Side-chain replacements in a minibinder designed against GrpE

The target was the bacterial protein GrpE: MENDSTQTEEKDIAQQDDQTQNQEQENTLEQEDYQKKYQELQENYVRVHADFENTKKRLERDKYQALEYAYEKIARDLLPILDTLEKALESAKDAQSSEAIAQGLELTIENLHKVLAKHGIEAIKCDEKFDPNIHDAIMQVPSDQKEDGDIVQVLQKGYKYKERVLRPAMVSIAKN

The starting design was a 77-residue minibinder: GDSPELKKAKMKMYMFVNLIRLYKKYGDNPEIREFLEEIMDLLRDPDAEELEEMAREIVDDPEALEEFLREMEEYFQ

Predicted starting complex, target first:
């Protein structure tokens, strides 16, 4: 790509009527050629800049998706650890050996859930109503206090990362 | 059986071992490092300092780590 200025053609010397007419035609053609080259350079610059901006946006999106995937993966790796905490709490309650230790474990679990929620990792809510999208009914039990099909007990907590269910809550449901 | 204090200590040790493993696995990302440190801070009190040191020693010894995880899996089964 020659971006040479066509300005020198306007400085050409010595002119006759025929040479002047030829010189004016040559200057016009060179000026039109320079304008075309300039327009092509402008178009190429705009295209390269647009390509760069598109590439930048794609890389930013890829970085975000990779970070989201990493958080989801580490959240899944945390689930067994959370389960062990819950089992330790239930063991402390069943033994009735120290209310202070059970209360301390409960507070630790609550604070841990707050930290997890701050980062988008939340326990699945197990209110009265069963929802097959987020709960897994693995046992049916009779219950005087619950309507048929309502959740009776949470057997294993489920978790989600933002809008994605990592693991459904395992529950028992009433069958009367 | 184990006393409630011993059960709590084993639980904290198990948590530290696994969090330190996750920190080594994912800790290149500063946001993940901060997240894991925030969780570990919930477990850090004066009584837990020795447990965290022991957990770091366990994680750095592959044979000790394998045995520890096997024992804790059975313990919390």
């Amino acid at each position: 790509m020659e971006n040479d200025s066509t300005q020198t053609e306007e400085k050409d010397i010595a002119q006759q009527d025929d040479q002047t007419q030829n010189q004016e035609q040559e200057n016009t053609l060179e000026q039109e050629d320079y304008q075309k080259k300039y327009q092509e350079l402008q178009e190429n610059y705009v295209r390269v800049h647009a390509d760069f901006e598109n590439t930048k946006k794609r890389l930013e999106r890829d970085k975000y998706q990779a970070l989201e995937y990493a958080y989801e993966k580490i959240a899944r790796d945390l689930l067994p650890i959370l389960d062990t905490l819950e089992k330790a709490l239930e063991s402390a309650k069943d033994a009735q050996s120290s209310e202070a230790i059970a209360q301390g474990l409960e507070l630790t679990i609550e604070n841990l859930h707050k930290v997890l929620a701050k980062h988008g990792i939340e326990a699945i809510k197990c209110d009265e109503k069963f929802d097959p999208n987020i709960h897994d009914a693995i046992m049916q039990v009779p219950s005087d206090q619950k309507e048929d099909g309502d959740i009776v007990q949470v057997l294993q907590k489920g978790y989600k990362y933002k809008e994605r269910v990592l693991r459904p809550a395992m529950v028992s449901i009433a069958k009367n | 059986g184990d006393s409630p204090e011993l059960k709590k200590a084993k639980m904290k040790m198990y948590m530290f071992v696994n969090l330190i493993r996750l920190y080594k696995k994912y800790g290149d990302n500063p946001e993940i490092r901060e997240f894991l440190e925030e969780i570990m801070d919930l477990l850090r009190d004066p009584d837990a300092e020795e447990l965290e040191e022991m957990a770091r020693e366990i994680v750095d010894d592959p044979e000790a780590l394998e045995e520890f995880l096997r024992e804790m899996e059975e313990y919390f089964q």

The site was a largely helical surface of the target. Binder helix 1 ran from target I101 and S91 past L85, T84 and I81 to D77, while binder helix 2 lay against target Y71, I74, L78 and the stretch from N111 to H119. All structures and outcomes here were computed by prediction, and none was measured in an assay. Each mutant carried replacements in the binder and was compared with the parent, the best design up to that point.

With E31D and F35H, the binder's predicted affinity fell sharply. In the parent, F35 on helix 2 sat among target Y71, I74, L78, V115, L116 and H119, whereas E31 only grazed target L67 and Y71. The mutant could not be placed reliably on the target. A smaller, polar ring probably suited this mostly nonpolar pocket poorly, although the two replacements were not separated.

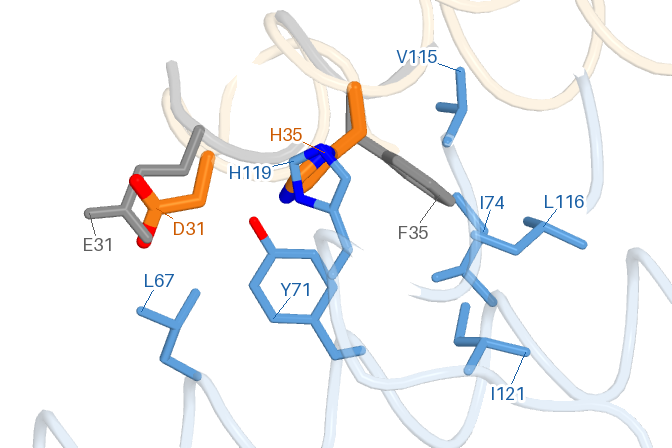
F35H and E31D are overlaid on the parent's pose near target Y71, I74 and H119, with old side chains in gray, new ones in orange and target residues in blue. Dashes in these pictures mark polar contacts in a single prediction; a bond that most other predictions lack is treated as absent in the text.

The model suggested that I39V left recognition of the target about the same. Isoleucine and valine at this helix 2 position both rested against target L112, so the contact apparently tolerated the loss of one carbon. The starting design remained the parent.

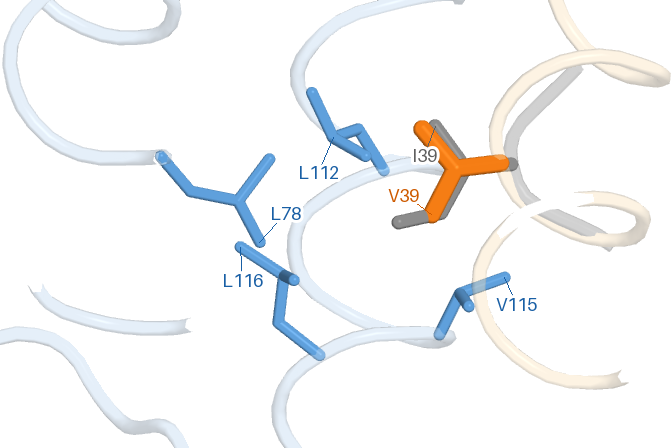
I39V is shown with target L78, L112, V115 and L116.

Relative to the parent, F35L, I39A and M40L made the predicted interaction much weaker. No dependable pose emerged. Binder M40 had made no lasting target contact, but the other two replacements shrank neighbouring side chains that faced target L78, L112 and V115. Together they may have left that hydrophobic surface underfilled.

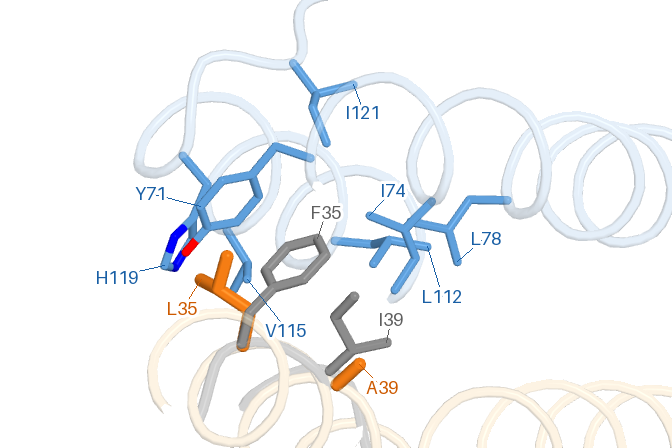
F35L and I39A are overlaid on the parent's pose beside target Y71, L78 and L112.

When Y26N and L42V were made, binding was predicted to be better. On helix 2, V42 kept the leucine's contacts with target N111 and L112 and added T108. On helix 1, N26 still met target I74 but lacked the tyrosine's contact with target K73 and its hydrogen bond to D77. Binder L22 and E38 also lost their packing against target L78 and V115, respectively. The compact valine may have seated helix 2 more snugly, but neither replacement was tested alone. This mutant became the parent.

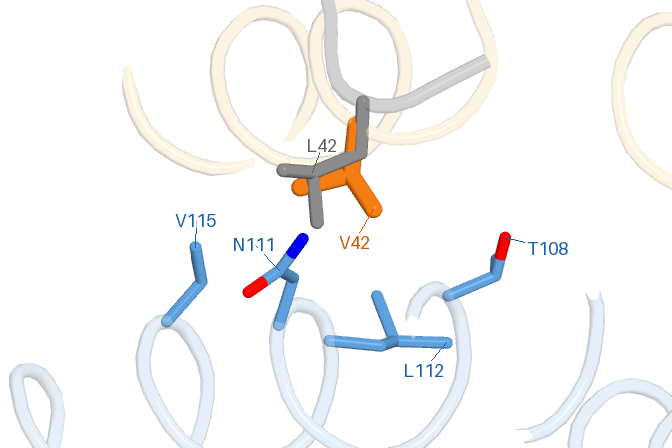
L42V is shown with target T108, N111, L112 and V115.

For K8Q and F35Q, the model expected binding to fall steeply. K8 on helix 1 had only brushed target I101, whereas F35 filled its pocket and now also reached target I121. The mutant's position on the target was uncertain. Burying a polar amide in place of the phenyl ring was the likelier cause.

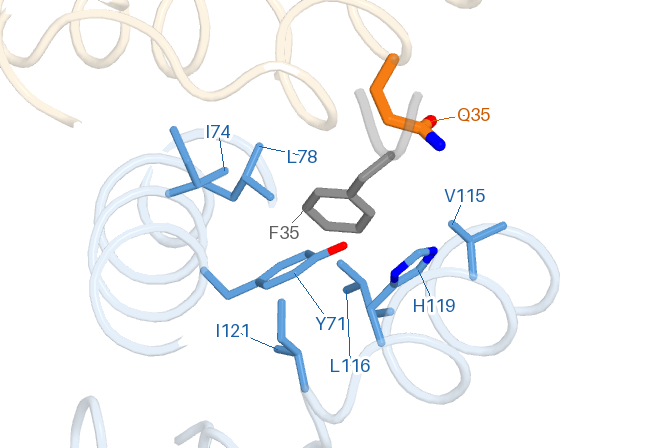
F35Q is overlaid on the parent's pose among target Y71, L78, L116 and I121.

The modelled interface with I32W was far worse than the parent's. I32 on helix 2 had nestled against target A70, Y71 and I74, and tryptophan retained only Y71 and I74. Binder M11 gained target T84, but binder E31 lost target L67 and binder I39 lost target L78. The bulky indole seemed to disturb the fit of helix 2 beyond its own position.

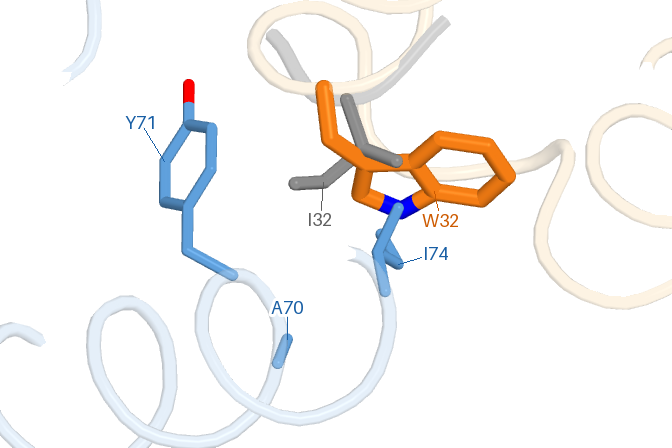
I32W is shown with target A70, Y71 and I74.

Carrying E31R and F35Y, the binder had a far lower predicted affinity. It no longer settled into a reliable pose. E31R reversed a charge beside target L67, and F35Y added a hydroxyl to a ring enclosed by mostly nonpolar target side chains. The pocket may have lacked room or a partner for that hydroxyl, though the arginine could also have contributed.

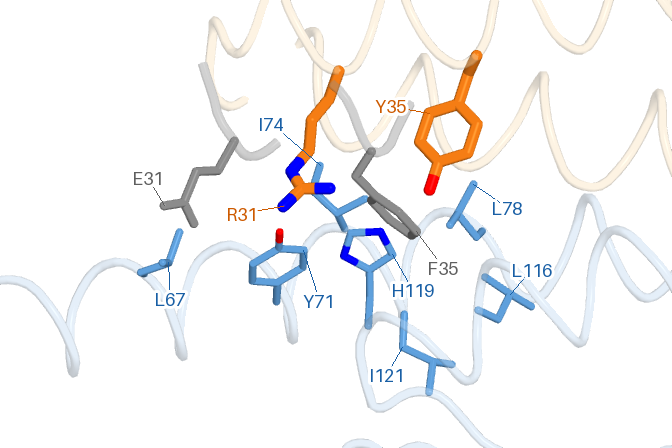
F35Y and E31R are overlaid on the parent's pose near target L67, Y71, L78 and H119.

The model suggested that I32Y greatly hindered recognition of the target. Tyrosine kept the isoleucine's contacts with target A70, Y71 and I74, reached target L67 and hydrogen-bonded to its backbone. Binder I39 gained target V115 but lost L78, and binder E31 lost target L67. Those losses matched the ones seen with tryptophan, suggesting that a large ring here shifted helix 2 at a cost that a new hydrogen bond could not repay.

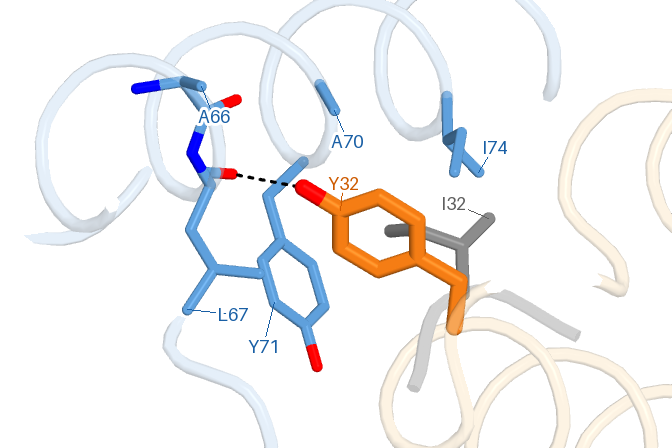
I32Y is shown with target L67, A70, Y71 and I74.

Compared with the parent, L22I and L36Y weakened the predicted interaction. On helix 1, I22 kept the leucine's contact with target D77 and added I74. On helix 2, L36 had skimmed target I74, while Y36 made no persistent target contact. The backbone of binder E31 gained a hydrogen bond to target Y71. These contacts did not explain the decline.

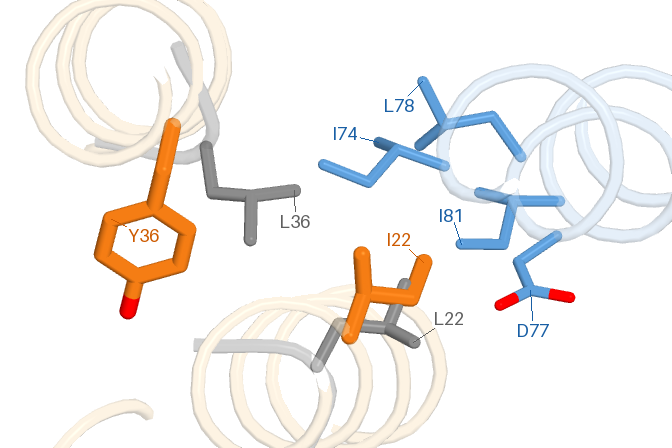
L22I and L36Y are shown with target I74, D77, L78 and I81.

With E38K in place, binding was predicted to be poorer. E38 on helix 2 had formed a salt bridge with target K118 and a hydrogen bond to target H119. Lysine made neither and only grazed target V115 and H119, while binder F35 lost its contact with V115. This single replacement suggested that an acidic side chain suited the basic edge of the pocket.

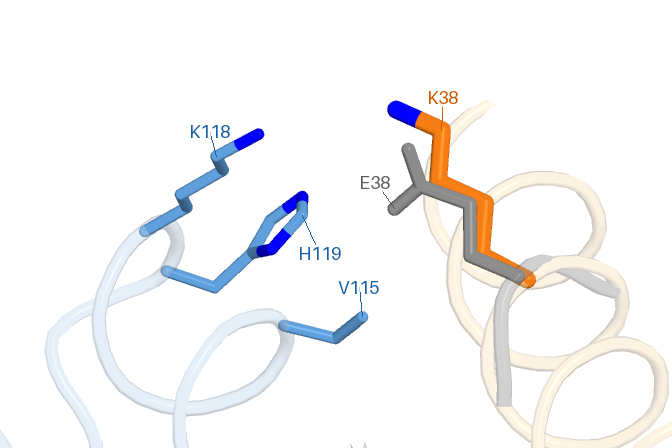
E38K is shown with target V115, K118 and H119.

For K7S, N29V and I39K, binding was expected to drop sharply. The model found no trustworthy pose. In the parent, K7 had hydrogen-bonded to target S91, the loop residue N29 had lain loosely by target L67 and A70, and I39 had pressed against target L78 and L112. A charge between those leucines was the most plausible problem, but it was not isolated.

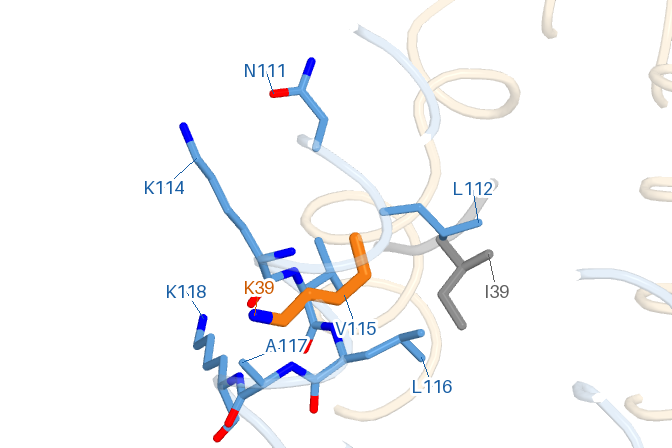
I39K is overlaid on the parent's pose near target L112, V115 and L116.

The predicted interface with E38W and F76L was much poorer than the parent's. The mutant had no well-defined pose. Tryptophan could not reproduce the salt bridge from binder E38 to target K118, and leucine removed the ring with which binder helix 4 had touched target T84. Either change could have mattered.

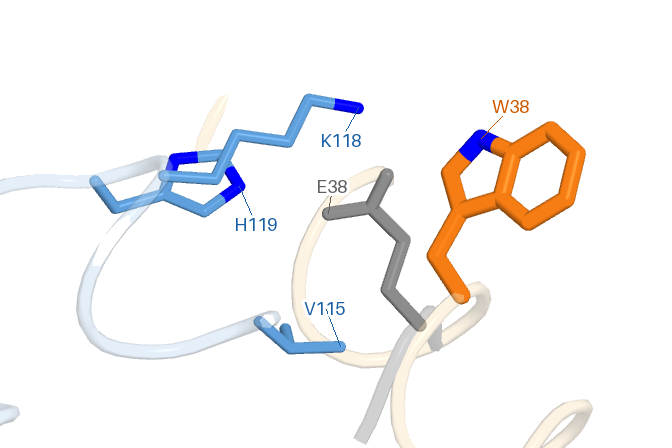
E38W is overlaid on the parent's pose beside target V115, K118 and H119.

When the binder carried N18F, F35I and E38G, its predicted affinity fell a long way. Its placement was again unreliable. N18F put a large ring at the helix 1 position facing target I81, F35I took the ring out of the pocket, and E38G removed the partner of target K118 while introducing a residue that favors helices poorly. The changes on helix 2 could have accounted for the loss, so little could be concluded about position 18.

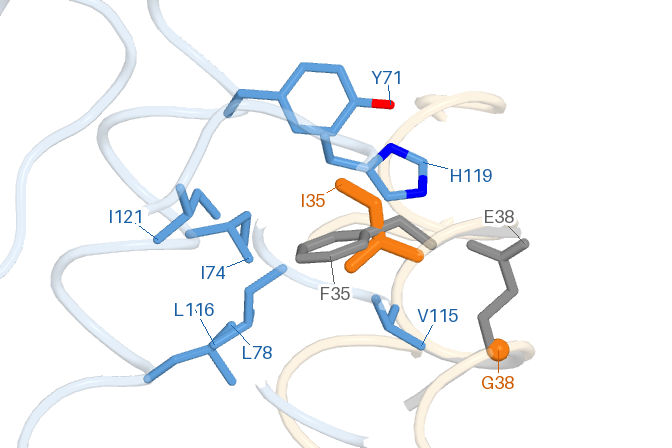
F35I and E38G are overlaid on the parent's pose near target Y71, L78, V115 and H119.

According to the model, N26Y and V42E hindered recognition of the target. The restored Y26 kept target I74 and recovered its hydrogen bond to D77. E42 still met target N111 and L112, now with a hydrogen bond to N111, but lost T108. Binder L22 regained target L78, while binder E31 and I32 lost target L67 and A70, respectively. A carboxylate beside target L112 may have cost more than the hydrogen bonds returned.

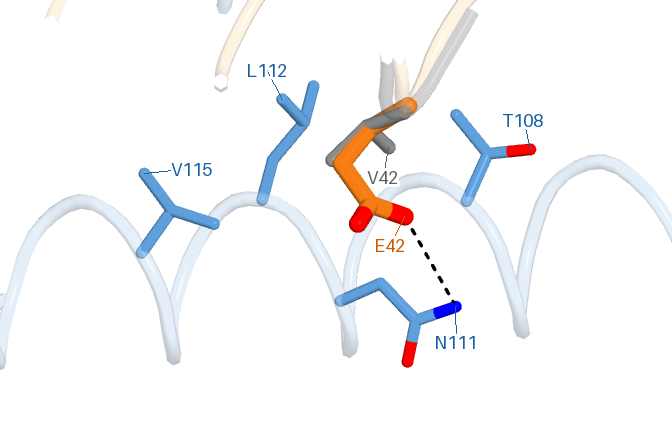
V42E is shown with target T108, N111, L112 and V115.

Relative to the parent, K25Y made the predicted interaction weaker. K25 on helix 1 had lain near the like charge of target K73, and tyrosine removed that pairing without forming a stable contact of its own. Binder L22, E31 and I32 gained and lost the same contacts as in the preceding mutant. The lysine had formed a salt bridge with target D77 in the starting design, so its charge may still have been useful, but the contacts left the cause unclear.

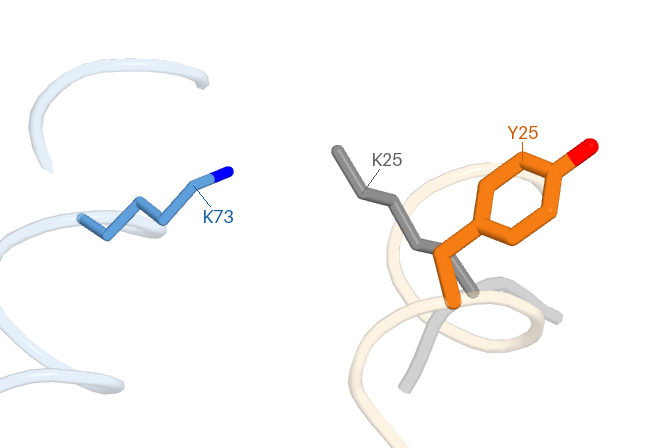
K25Y is shown with target K73.

Once K7F, M15A and N26Y were made, binding was predicted to be better. All lay on helix 1. F7 exchanged the lysine's hydrogen bond to target S91 for packing against target K87 and A88. A15 kept target I81 but lost the methionine's contact with L85, and Y26 touched target A70 as well as I74. Elsewhere, binder M11 and L43 gained target T84 and L85, respectively, while binder E31, I32 and F35 lost target L67, A70 and I74. A new aromatic contact and a smaller residue at 15 may have improved the fit of the helix, though none of the replacements could be credited alone. This mutant became the parent.

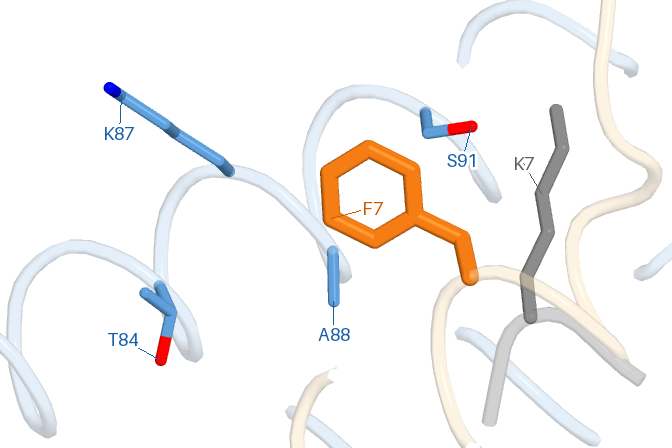
K7F is shown with target T84, K87, A88 and S91.

For E31Q, I32V and F35M, the model expected a large fall in binding. Q31 only brushed target Y71, and V32 kept target Y71 and I74 but lost L67. M35 retained target L78 and H119, giving up Y71, V115, L116 and I121. Binder F7 and Y26 also lost target K87 and A70, respectively. The slender, flexible methionine appeared unable to fill the space that the ring had occupied.

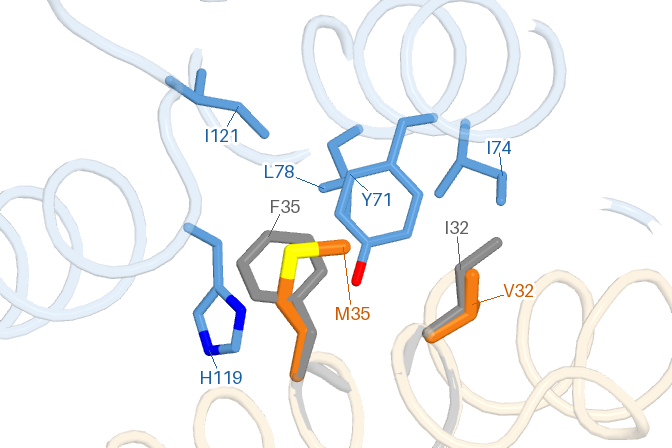
F35M and I32V are shown near target Y71, I74, L78 and H119, with the parent overlaid on the mutant's pose.

The modelled interface with N18I was better than the parent's. Both side chains at this helix 1 position lay against target I81, and binder L43 lost its contact with target L85. No new contact explained the gain, but a nonpolar side chain plausibly matched the target isoleucine better than an amide did. The replacement was kept.

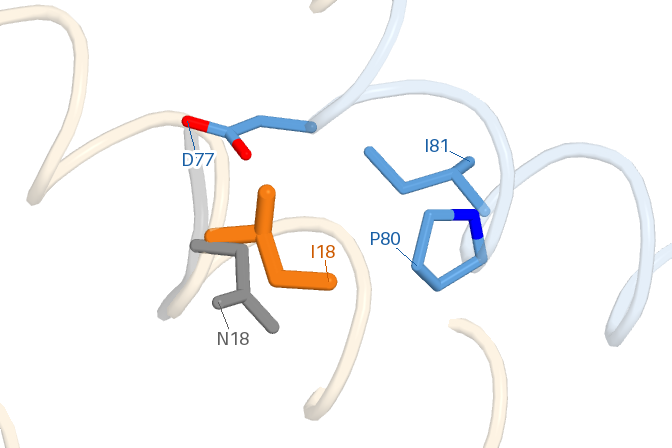
N18I is shown with target D77, P80 and I81.

This mutant was the best design overall, with a confidently modelled interface and predicted binding far better than that of the starting design. It carried K7F, M15A, N18I and L42V, with position 26 back at tyrosine: GDSPELFKAKMKMYAFVILIRLYKKYGDNPEIREFLEEIMDVLRDPDAEELEEMAREIVDDPEALEEFLREMEEYFQ

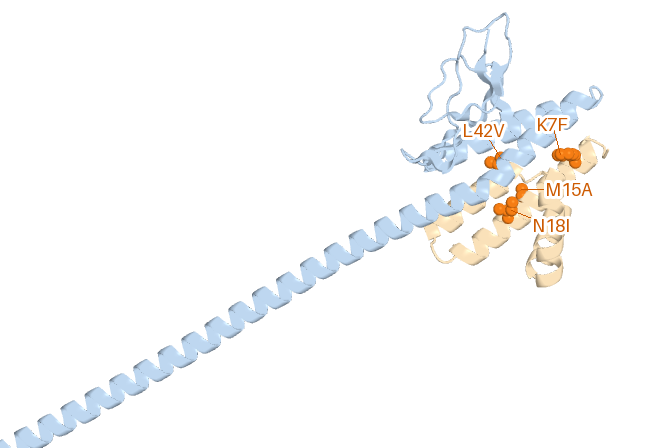
The final complex is shown with the target in pale blue, the binder in pale orange and side chains that differ from the start as orange spheres.

The predictions favored a mostly hydrophobic interface built around binder F35, in the pocket lined by target Y71, L78, V115, L116 and H119. Every mutant that replaced this phenylalanine fared far worse, although each also carried other replacements. Around it, the model preferred isoleucine at binder position 32 against target Y71 and I74, isoleucine or valine at 39 against target L112, and glutamate at 38 opposite target K118. On helix 1, it favored isoleucine at 18 against target I81 and lysine over tyrosine at 25. F7 against target K87 and A88, A15 against target I81, and V42 against target T108 and L112 were supported only in combination with other replacements.

The predictions argued against large aromatic residues at binder position 32 and a positive charge at 38 and, less directly, against charges at 39 or 42. Added hydrogen bonds did not by themselves signal improvement, and the model appeared to favor nonpolar side chains sized to fit the target's helices.